# Mutating a helical minibinder against a DUF3830 family protein

A phenylalanine in a surface loop was the most distinctive residue of the binding site on the target, a DUF3830 family protein from the Bacteroidota/Chlorobiota group. The starting design, an 80-residue minibinder, laid its first helix across this ring and nearby acidic residues, with its second helix alongside.

Target sequence: MTGFKIITEDKQEIRFNFYVDTAPTTSKAFIEILPFTRMFYHARVSGQEIWIDDVPPLDIIQENASVFTEPGEVVFGPMKPIRSKTSNCFGIYYGNGKGLDACNIFAKVFDADKQKLIDLGNNIWKNGSQELTITFLDS

Starting binder sequence: SAARQSVERRLRRLRRELEEMEQNPNVSPAVIEAIINALRQLKGLISPREYRELAQEFIRLLRENGRDQSEAAQEFIAEV

Here is the predicted structure of the unmutated complex.
Amino acid sequence: MTGFKIITEDKQEIRFNFYVDTAPTTSKAFIEILPFTRMFYHARVSGQEIWIDDVPPLDIIQENASVFTEPGEVVFGPMKPIRSKTSNCFGIYYGNGKGLDACNIFAKVFDADKQKLIDLGNNIWKNGSQELTITFLDS
Amino acid sequence: SAARQSVERRLRRLRRELEEMEQNPNVSPAVIEAIINALRQLKGLISPREYRELAQEFIRLLRENGRDQSEAAQEFIAEV
Repeated sequence: MTGFKIITEDKQEIRFNFYVDTAPTTSKAFIEILPFTRMFYHARVSGQEIWIDDVPPLDIIQENASVFTEPGEVVFGPMKPIRSKTSNCFGIYYGNGKGLDACNIFAKVFDADKQKLIDLGNNIWKNGSQELTITFLDS
Repeated sequence: SAARQSVERRLRRLRRELEEMEQNPNVSPAVIEAIINALRQLKGLISPREYRELAQEFIRLLRENGRDQSEAAQEFIAEV
């Protein structure tokens, strides 16, 4: 269990490593819902983030959580009443941003794929959305 | 090392959270819980002196912002 990848509409692959030391529970739960395909949108207020709020549900608690991310980091919002805006969200920061509430930070883009992630984020910013397949790293 | 980089990243993030809390006394309960969890996870990974400095700074902010009365805050304060 090392990571996952995104397959874009034009069949580019963008790979991510799990933070297995600080977010093992989130990483394991995320693997169990793979693969899935969803329409991703650009964030309106959190910065350079693409995201969905309809990921297959994960029943997990806060783990390695913060509003502060680094470029390339991946977040999941655990479901609780007090964070209604970020519950069950799955987000990927392709640049700078700040979350609306503390979400689990559980993966980061491979260094080699960082530019592809930036290009994807800019594409979604310009075009509104893109359908992405999230799948096993070795598929 | 990857382990050292992980600790350094968590320390950077924690310091940013404390700075945010100083500037915004109304951070969410989820942020407060996240800071408590981060401090607990770092305790055995950084020097006892550095841990005490960060934990005491967090406790000071809890008290100054009137956020020290919750069960979670009181448990953490007693633990330190």

All structures and binding effects described here were predicted by a model, and experiments might show something different. Each candidate was made from, and compared with, the best design so far.

## R16Y

Mutating binder R16 to tyrosine in helix 1 gave a large predicted loss. The arginine had packed against the target's loop phenylalanine, F68. Although tyrosine can in principle stack on such a ring, the candidate could not be placed reliably on the target.

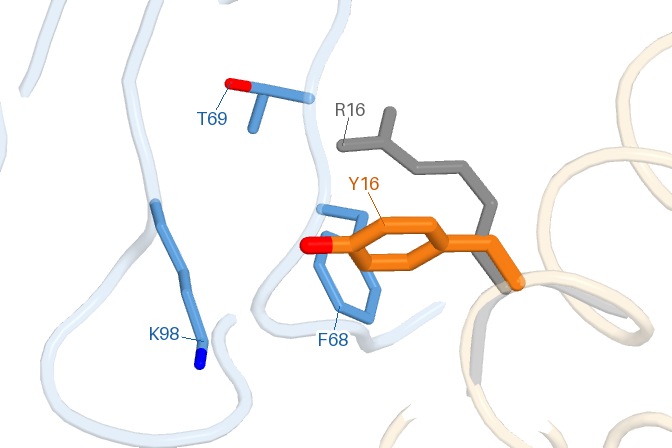
R16Y near target F68, T69 and K98, with the old side chain in gray, the new one in orange and target residues in blue, as in all close-ups. Throughout, dashed lines are the polar contacts of just the one model drawn; the text follows the consensus of the predictions, so the two can differ.

## R16T

R16T came out far behind in the prediction, again without a dependable binding geometry. Since both a rigid ring and a short, branched side chain fared poorly, arginine's flexible reach toward target F68, or its charge, may have mattered.

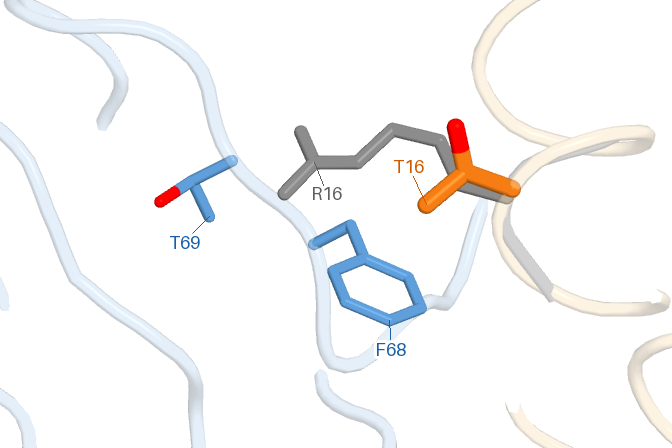
R16T beside target F68 and T69.

## R12Q, R13Y, E17M and E33K

Together, R12Q, R13Y and E17M in helix 1 and E33K in helix 2 were expected to reduce affinity sharply. Binder R12 and R13 had formed salt bridges with target E70 and E73, respectively, E17 had hydrogen-bonded to S66 and the V67 backbone, and E33 had only grazed Q62. No convincing complex emerged. Removing positive charges from an acidic patch was a plausible cause, but no mutation could be singled out.

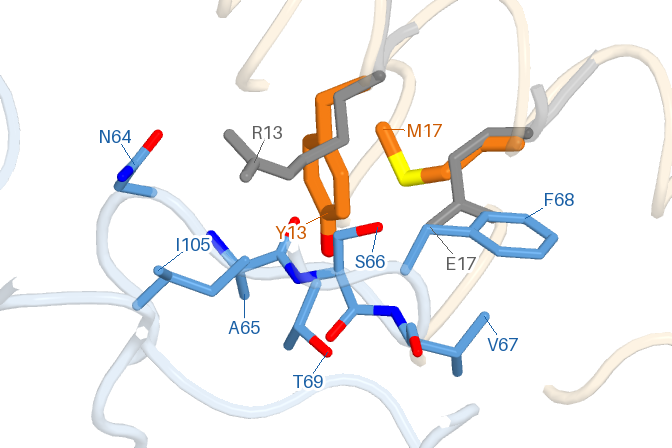
R13Y and E17M with target residues N64 to T69 and I105.

## R9Y

The R9Y candidate came out behind in the prediction. In helix 1, the arginine had rested on target Y19 and E70; tyrosine kept the E70 contact and hydrogen-bonded to E73, but no longer packed on Y19. Binder R13 exchanged its hydrogen bond to the F68 backbone for one to N64, and E33 settled against P81. The new contacts apparently did not repay the lost ones, or the loss of positive charge near the glutamates.

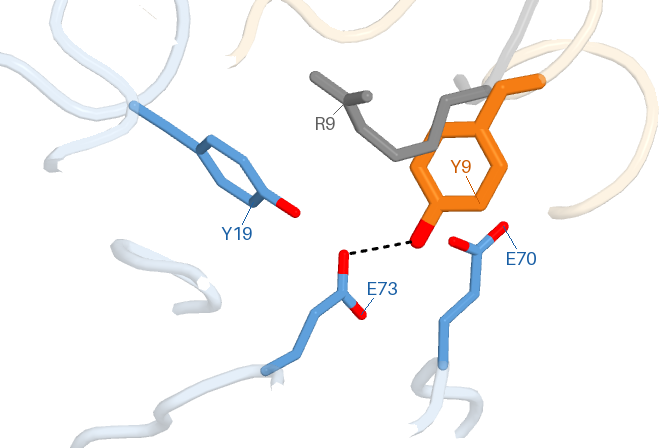
R9Y among target Y19, E70 and E73.

## E33R

A large predicted loss followed E33R, which left the binder's placement uncertain. The glutamate had scarcely touched target Q62, so its contacts did not explain the result. Reversing the charge may have been unfavorable near the target's K80.

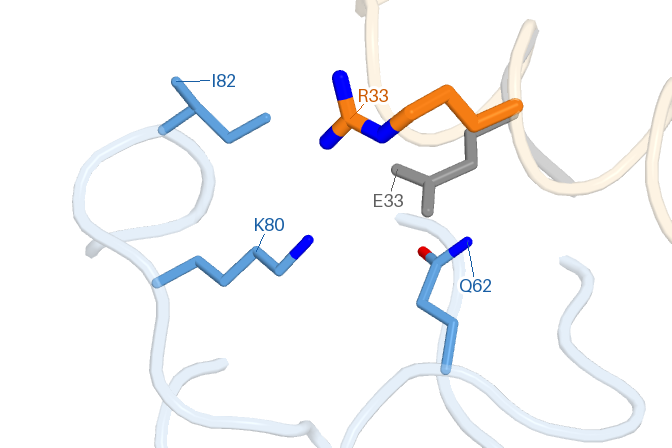
E33R near target Q62, K80 and I82.

## A34W

A34W was expected to reduce affinity greatly. The alanine in helix 2 had sat against target A65, and with tryptophan no reliable complex was obtained. Two methyl groups in contact imply a close approach, which probably left too little room for an indole ring.

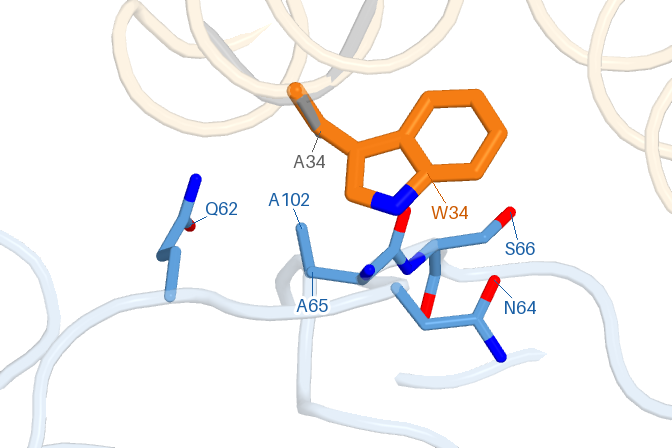
A34W with target Q62, N64, A65, S66 and A102.

## E20Y

E20Y came out ahead in the prediction and became the best design so far. The helix 1 glutamate had packed on target F68 and formed a salt bridge with K98. Tyrosine gave up the charge pair but lay against V67, F68 and K98, while binder E17 gained packing on S66. A broad ring seemed to suit this patch, where even lysine offers a nonpolar stem.

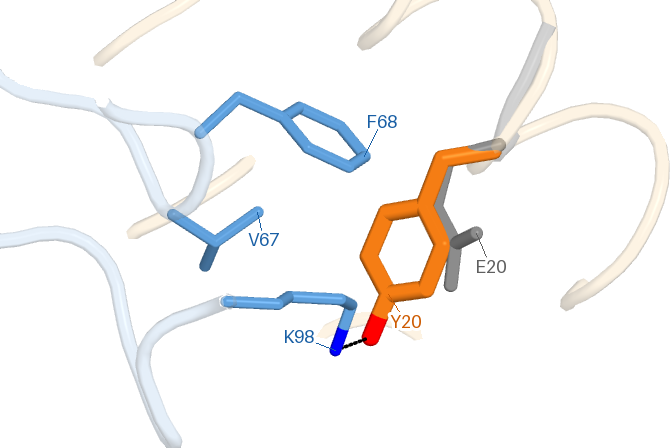
E20Y next to target V67, F68 and K98.

## R9E, R16L, Y20H and S28L

The combination of R9E, R16L, Y20H and S28L fell far behind in the prediction. Binder R9 had by then formed a salt bridge with target E73, R16 and Y20 had both packed on F68, and S28, in the loop after helix 1, had hydrogen-bonded to D101. The mutant had no well-defined position on the target. Charge repulsion at position 9 and the missing hydroxyl at position 28 were possible causes, though neither was isolated.

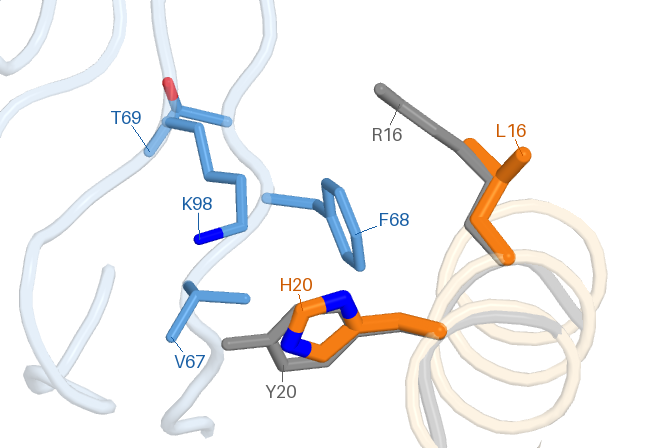
Y20H and R16L with target V67, F68, T69 and K98.

## R13M

R13M produced a large predicted loss. From helix 1, the arginine had packed on target S66 and I105, hydrogen-bonded to the F68 backbone and paired with E73. Methionine merely packed on F68. Binder R9 gained a salt bridge with E70 but left Y19, and S6 lost its hydrogen bond to D21. Methionine has length but neither charge nor hydrogen-bond donors, which suggested that the guanidinium group anchored this helix.

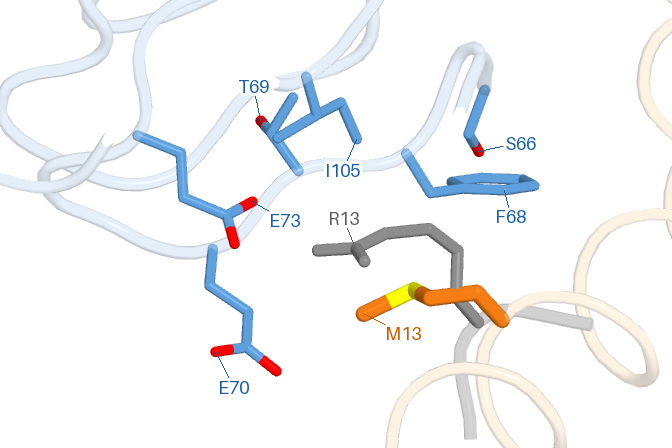
R13M with target S66, F68, T69, E70, E73 and I105.

## V31Q

V31Q was expected to enhance affinity greatly and was carried forward alongside E20Y. The helix 2 valine had only brushed target V67, D101 and A102, whereas glutamine packed on V67. Binder E17 gained a hydrogen bond to the V67 backbone, but its packing on S66, that of Y20 on V67 and the salt bridge from R9 to E73 were lost. The longer, neutral side chain may have fitted the gap better, although the contacts did not account for the size of the gain.

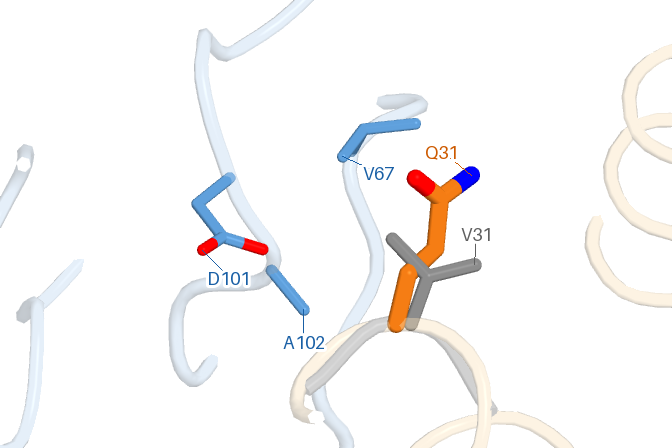
V31Q beside target V67, D101 and A102.

## S28N, Q31M, A34P and N37D

With S28N, Q31M, A34P and N37D, the candidate came out well behind in the prediction, by a large margin. Binder position 28 lost its hydrogen bond to target D101, and M31 made only glancing contact with V67 and F68. P34 packed on Q62, A65 and A102, D37 hydrogen-bonded to Q62, and R16 reached the T69 backbone. However, A30 lost its backbone hydrogen bond to Q62, E17 its bond to V67, and R9 its packing on E70. Proline may have distorted helix 2, but the individual effects could not be separated.

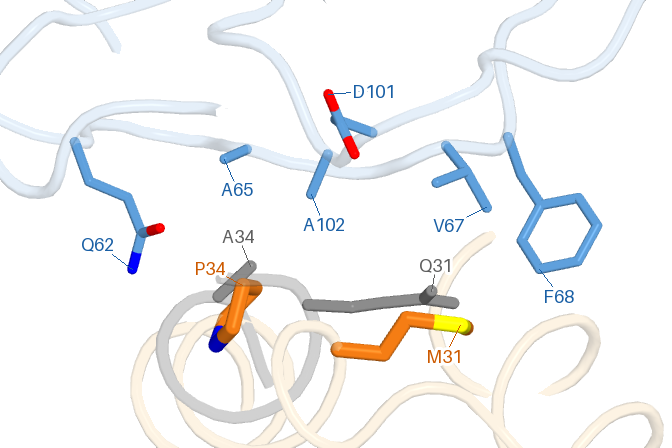
A34P and Q31M with target Q62, A65, V67, F68, D101 and A102.

## R9A, A30D, E33R and A34V

Introducing R9A, A30D, E33R and A34V led to a large predicted loss, with no trustworthy docking arrangement. Binder R9 had packed on target Y19 and E70, the A30 backbone had bonded to Q62, E33 had rested on P81, and A34 on A65. E33R had already been unfavorable alone in an earlier design, so the result said little about the other mutations.

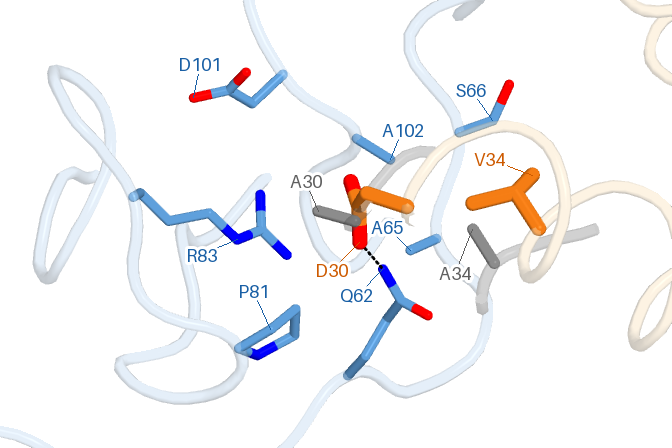
A30D and A34V with target Q62, A65, S66, P81, R83, D101 and A102.

## Y20L

Y20L was expected to reduce affinity substantially. Leucine packed on target F68 and K98, just as tyrosine had. Elsewhere, binder S6 lost its hydrogen bond to D21 and R9 regained its salt bridge with E73. These changes did not clearly explain so large a loss; tyrosine's flat ring or polar tip may have supplied something leucine lacked.

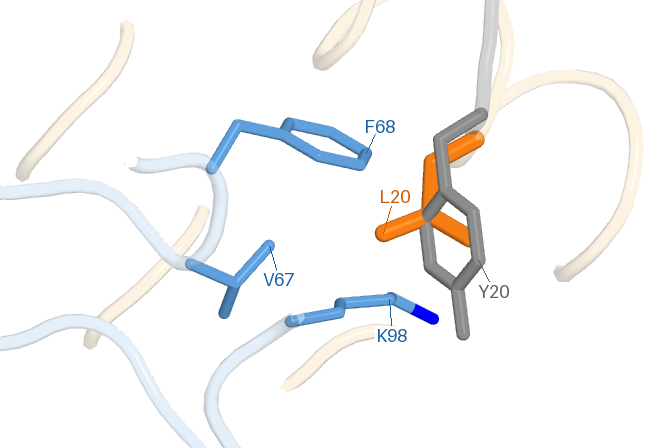
Y20L next to target V67, F68 and K98.

## Q31R

The prediction put Q31R far behind. Glutamine had packed on target V67, but with arginine the binder could not be positioned with confidence. Despite the nearby target D101, a longer, charged side chain may have been hard to accommodate.

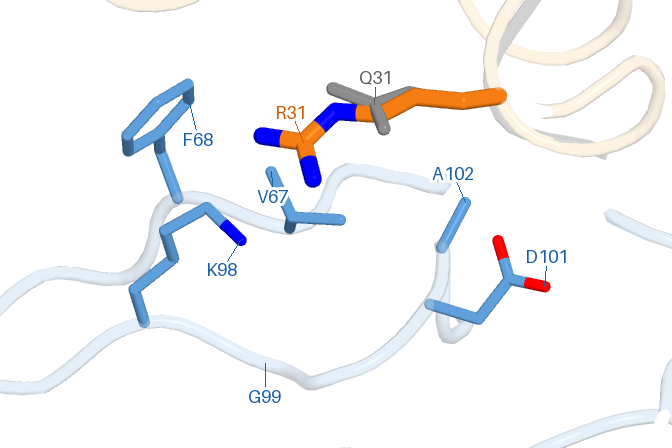
Q31R with target V67, F68, K98, G99, D101 and A102.

## E17P

For E17P, the predicted loss was large. The glutamate had packed on target F68 and hydrogen-bonded to S66 and the V67 backbone, and the mutant yielded no credible complex. Proline lacks the amide hydrogen that a helix needs, so it probably disrupted helix 1 where it crossed F68.

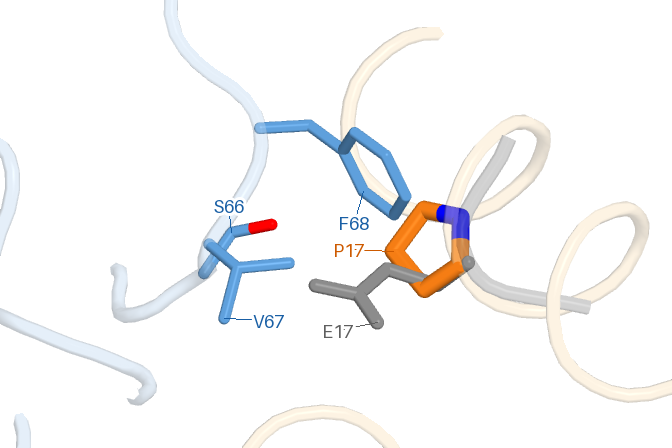
E17P beside target S66, V67 and F68.

## R10Q, E17S, E33Y and A73V

R10Q, E17S, E33Y and A73V together gave a predicted gain and were all retained. Binder Q10 packed on target T22, as arginine had. S17 still touched F68 but lacked the hydrogen bonds to S66 and V67, which were thus dispensable in this combination. Y33 extended the packing on P81 to I82, while V73, in helix 4, stayed without a steady target contact. Binder Y20 also gained a hydrogen bond to K98, and the A34 backbone one to Q62. A ring on the nonpolar P81 and I82 was a plausible contributor, but no mutation was tested alone.

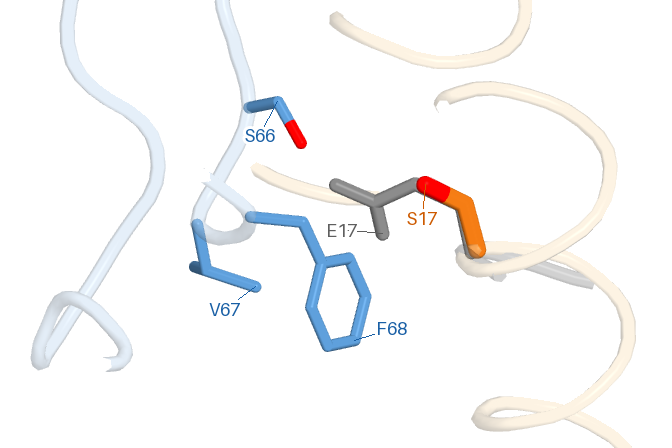
E17S beside target S66, V67 and F68.

## The resulting design

The best design overall carried R10Q, E17S, E20Y, V31Q, E33Y and A73V. It came out far ahead of the starting binder in the prediction, with a confidently modelled interface.

Final binder sequence: SAARQSVERQLRRLRRSLEYMEQNPNVSPAQIYAIINALRQLKGLISPREYRELAQEFIRLLRENGRDQSEAVQEFIAEV

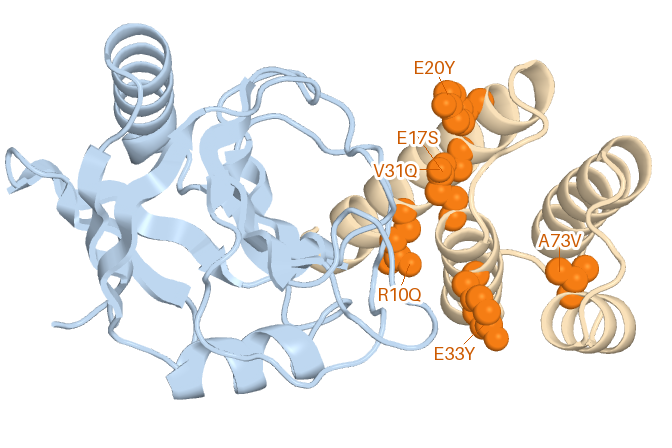
The final complex, with the target in pale blue, the binder in pale orange and side chains that differ from the start as orange spheres.

## What the predictions favor

The predictions favored an intact first helix that surrounded target F68 with binder R13, R16, S17 and Y20 and presented arginines to the acidic patch. R13, paired with E73 and bonded to the F68 backbone, appeared central. Arginine was also preferred at positions 9 and 16, while R12, never mutated alone, paired with E70. Tyrosine at position 20, against F68 and K98, outperformed both glutamate and leucine.

On helix 2, the models favored neutral glutamine at position 31 against V67 and a small alanine at 34 against A65. Tyrosine at 33, covering P81 and I82, had support only as part of a combination. Binder S6 and S28 supplied hydrogen bonds to target D21 and D101. The predictions argued against proline within the binding helices, a bulky residue at 34, arginine at 31 or 33, and removing the charge at 13.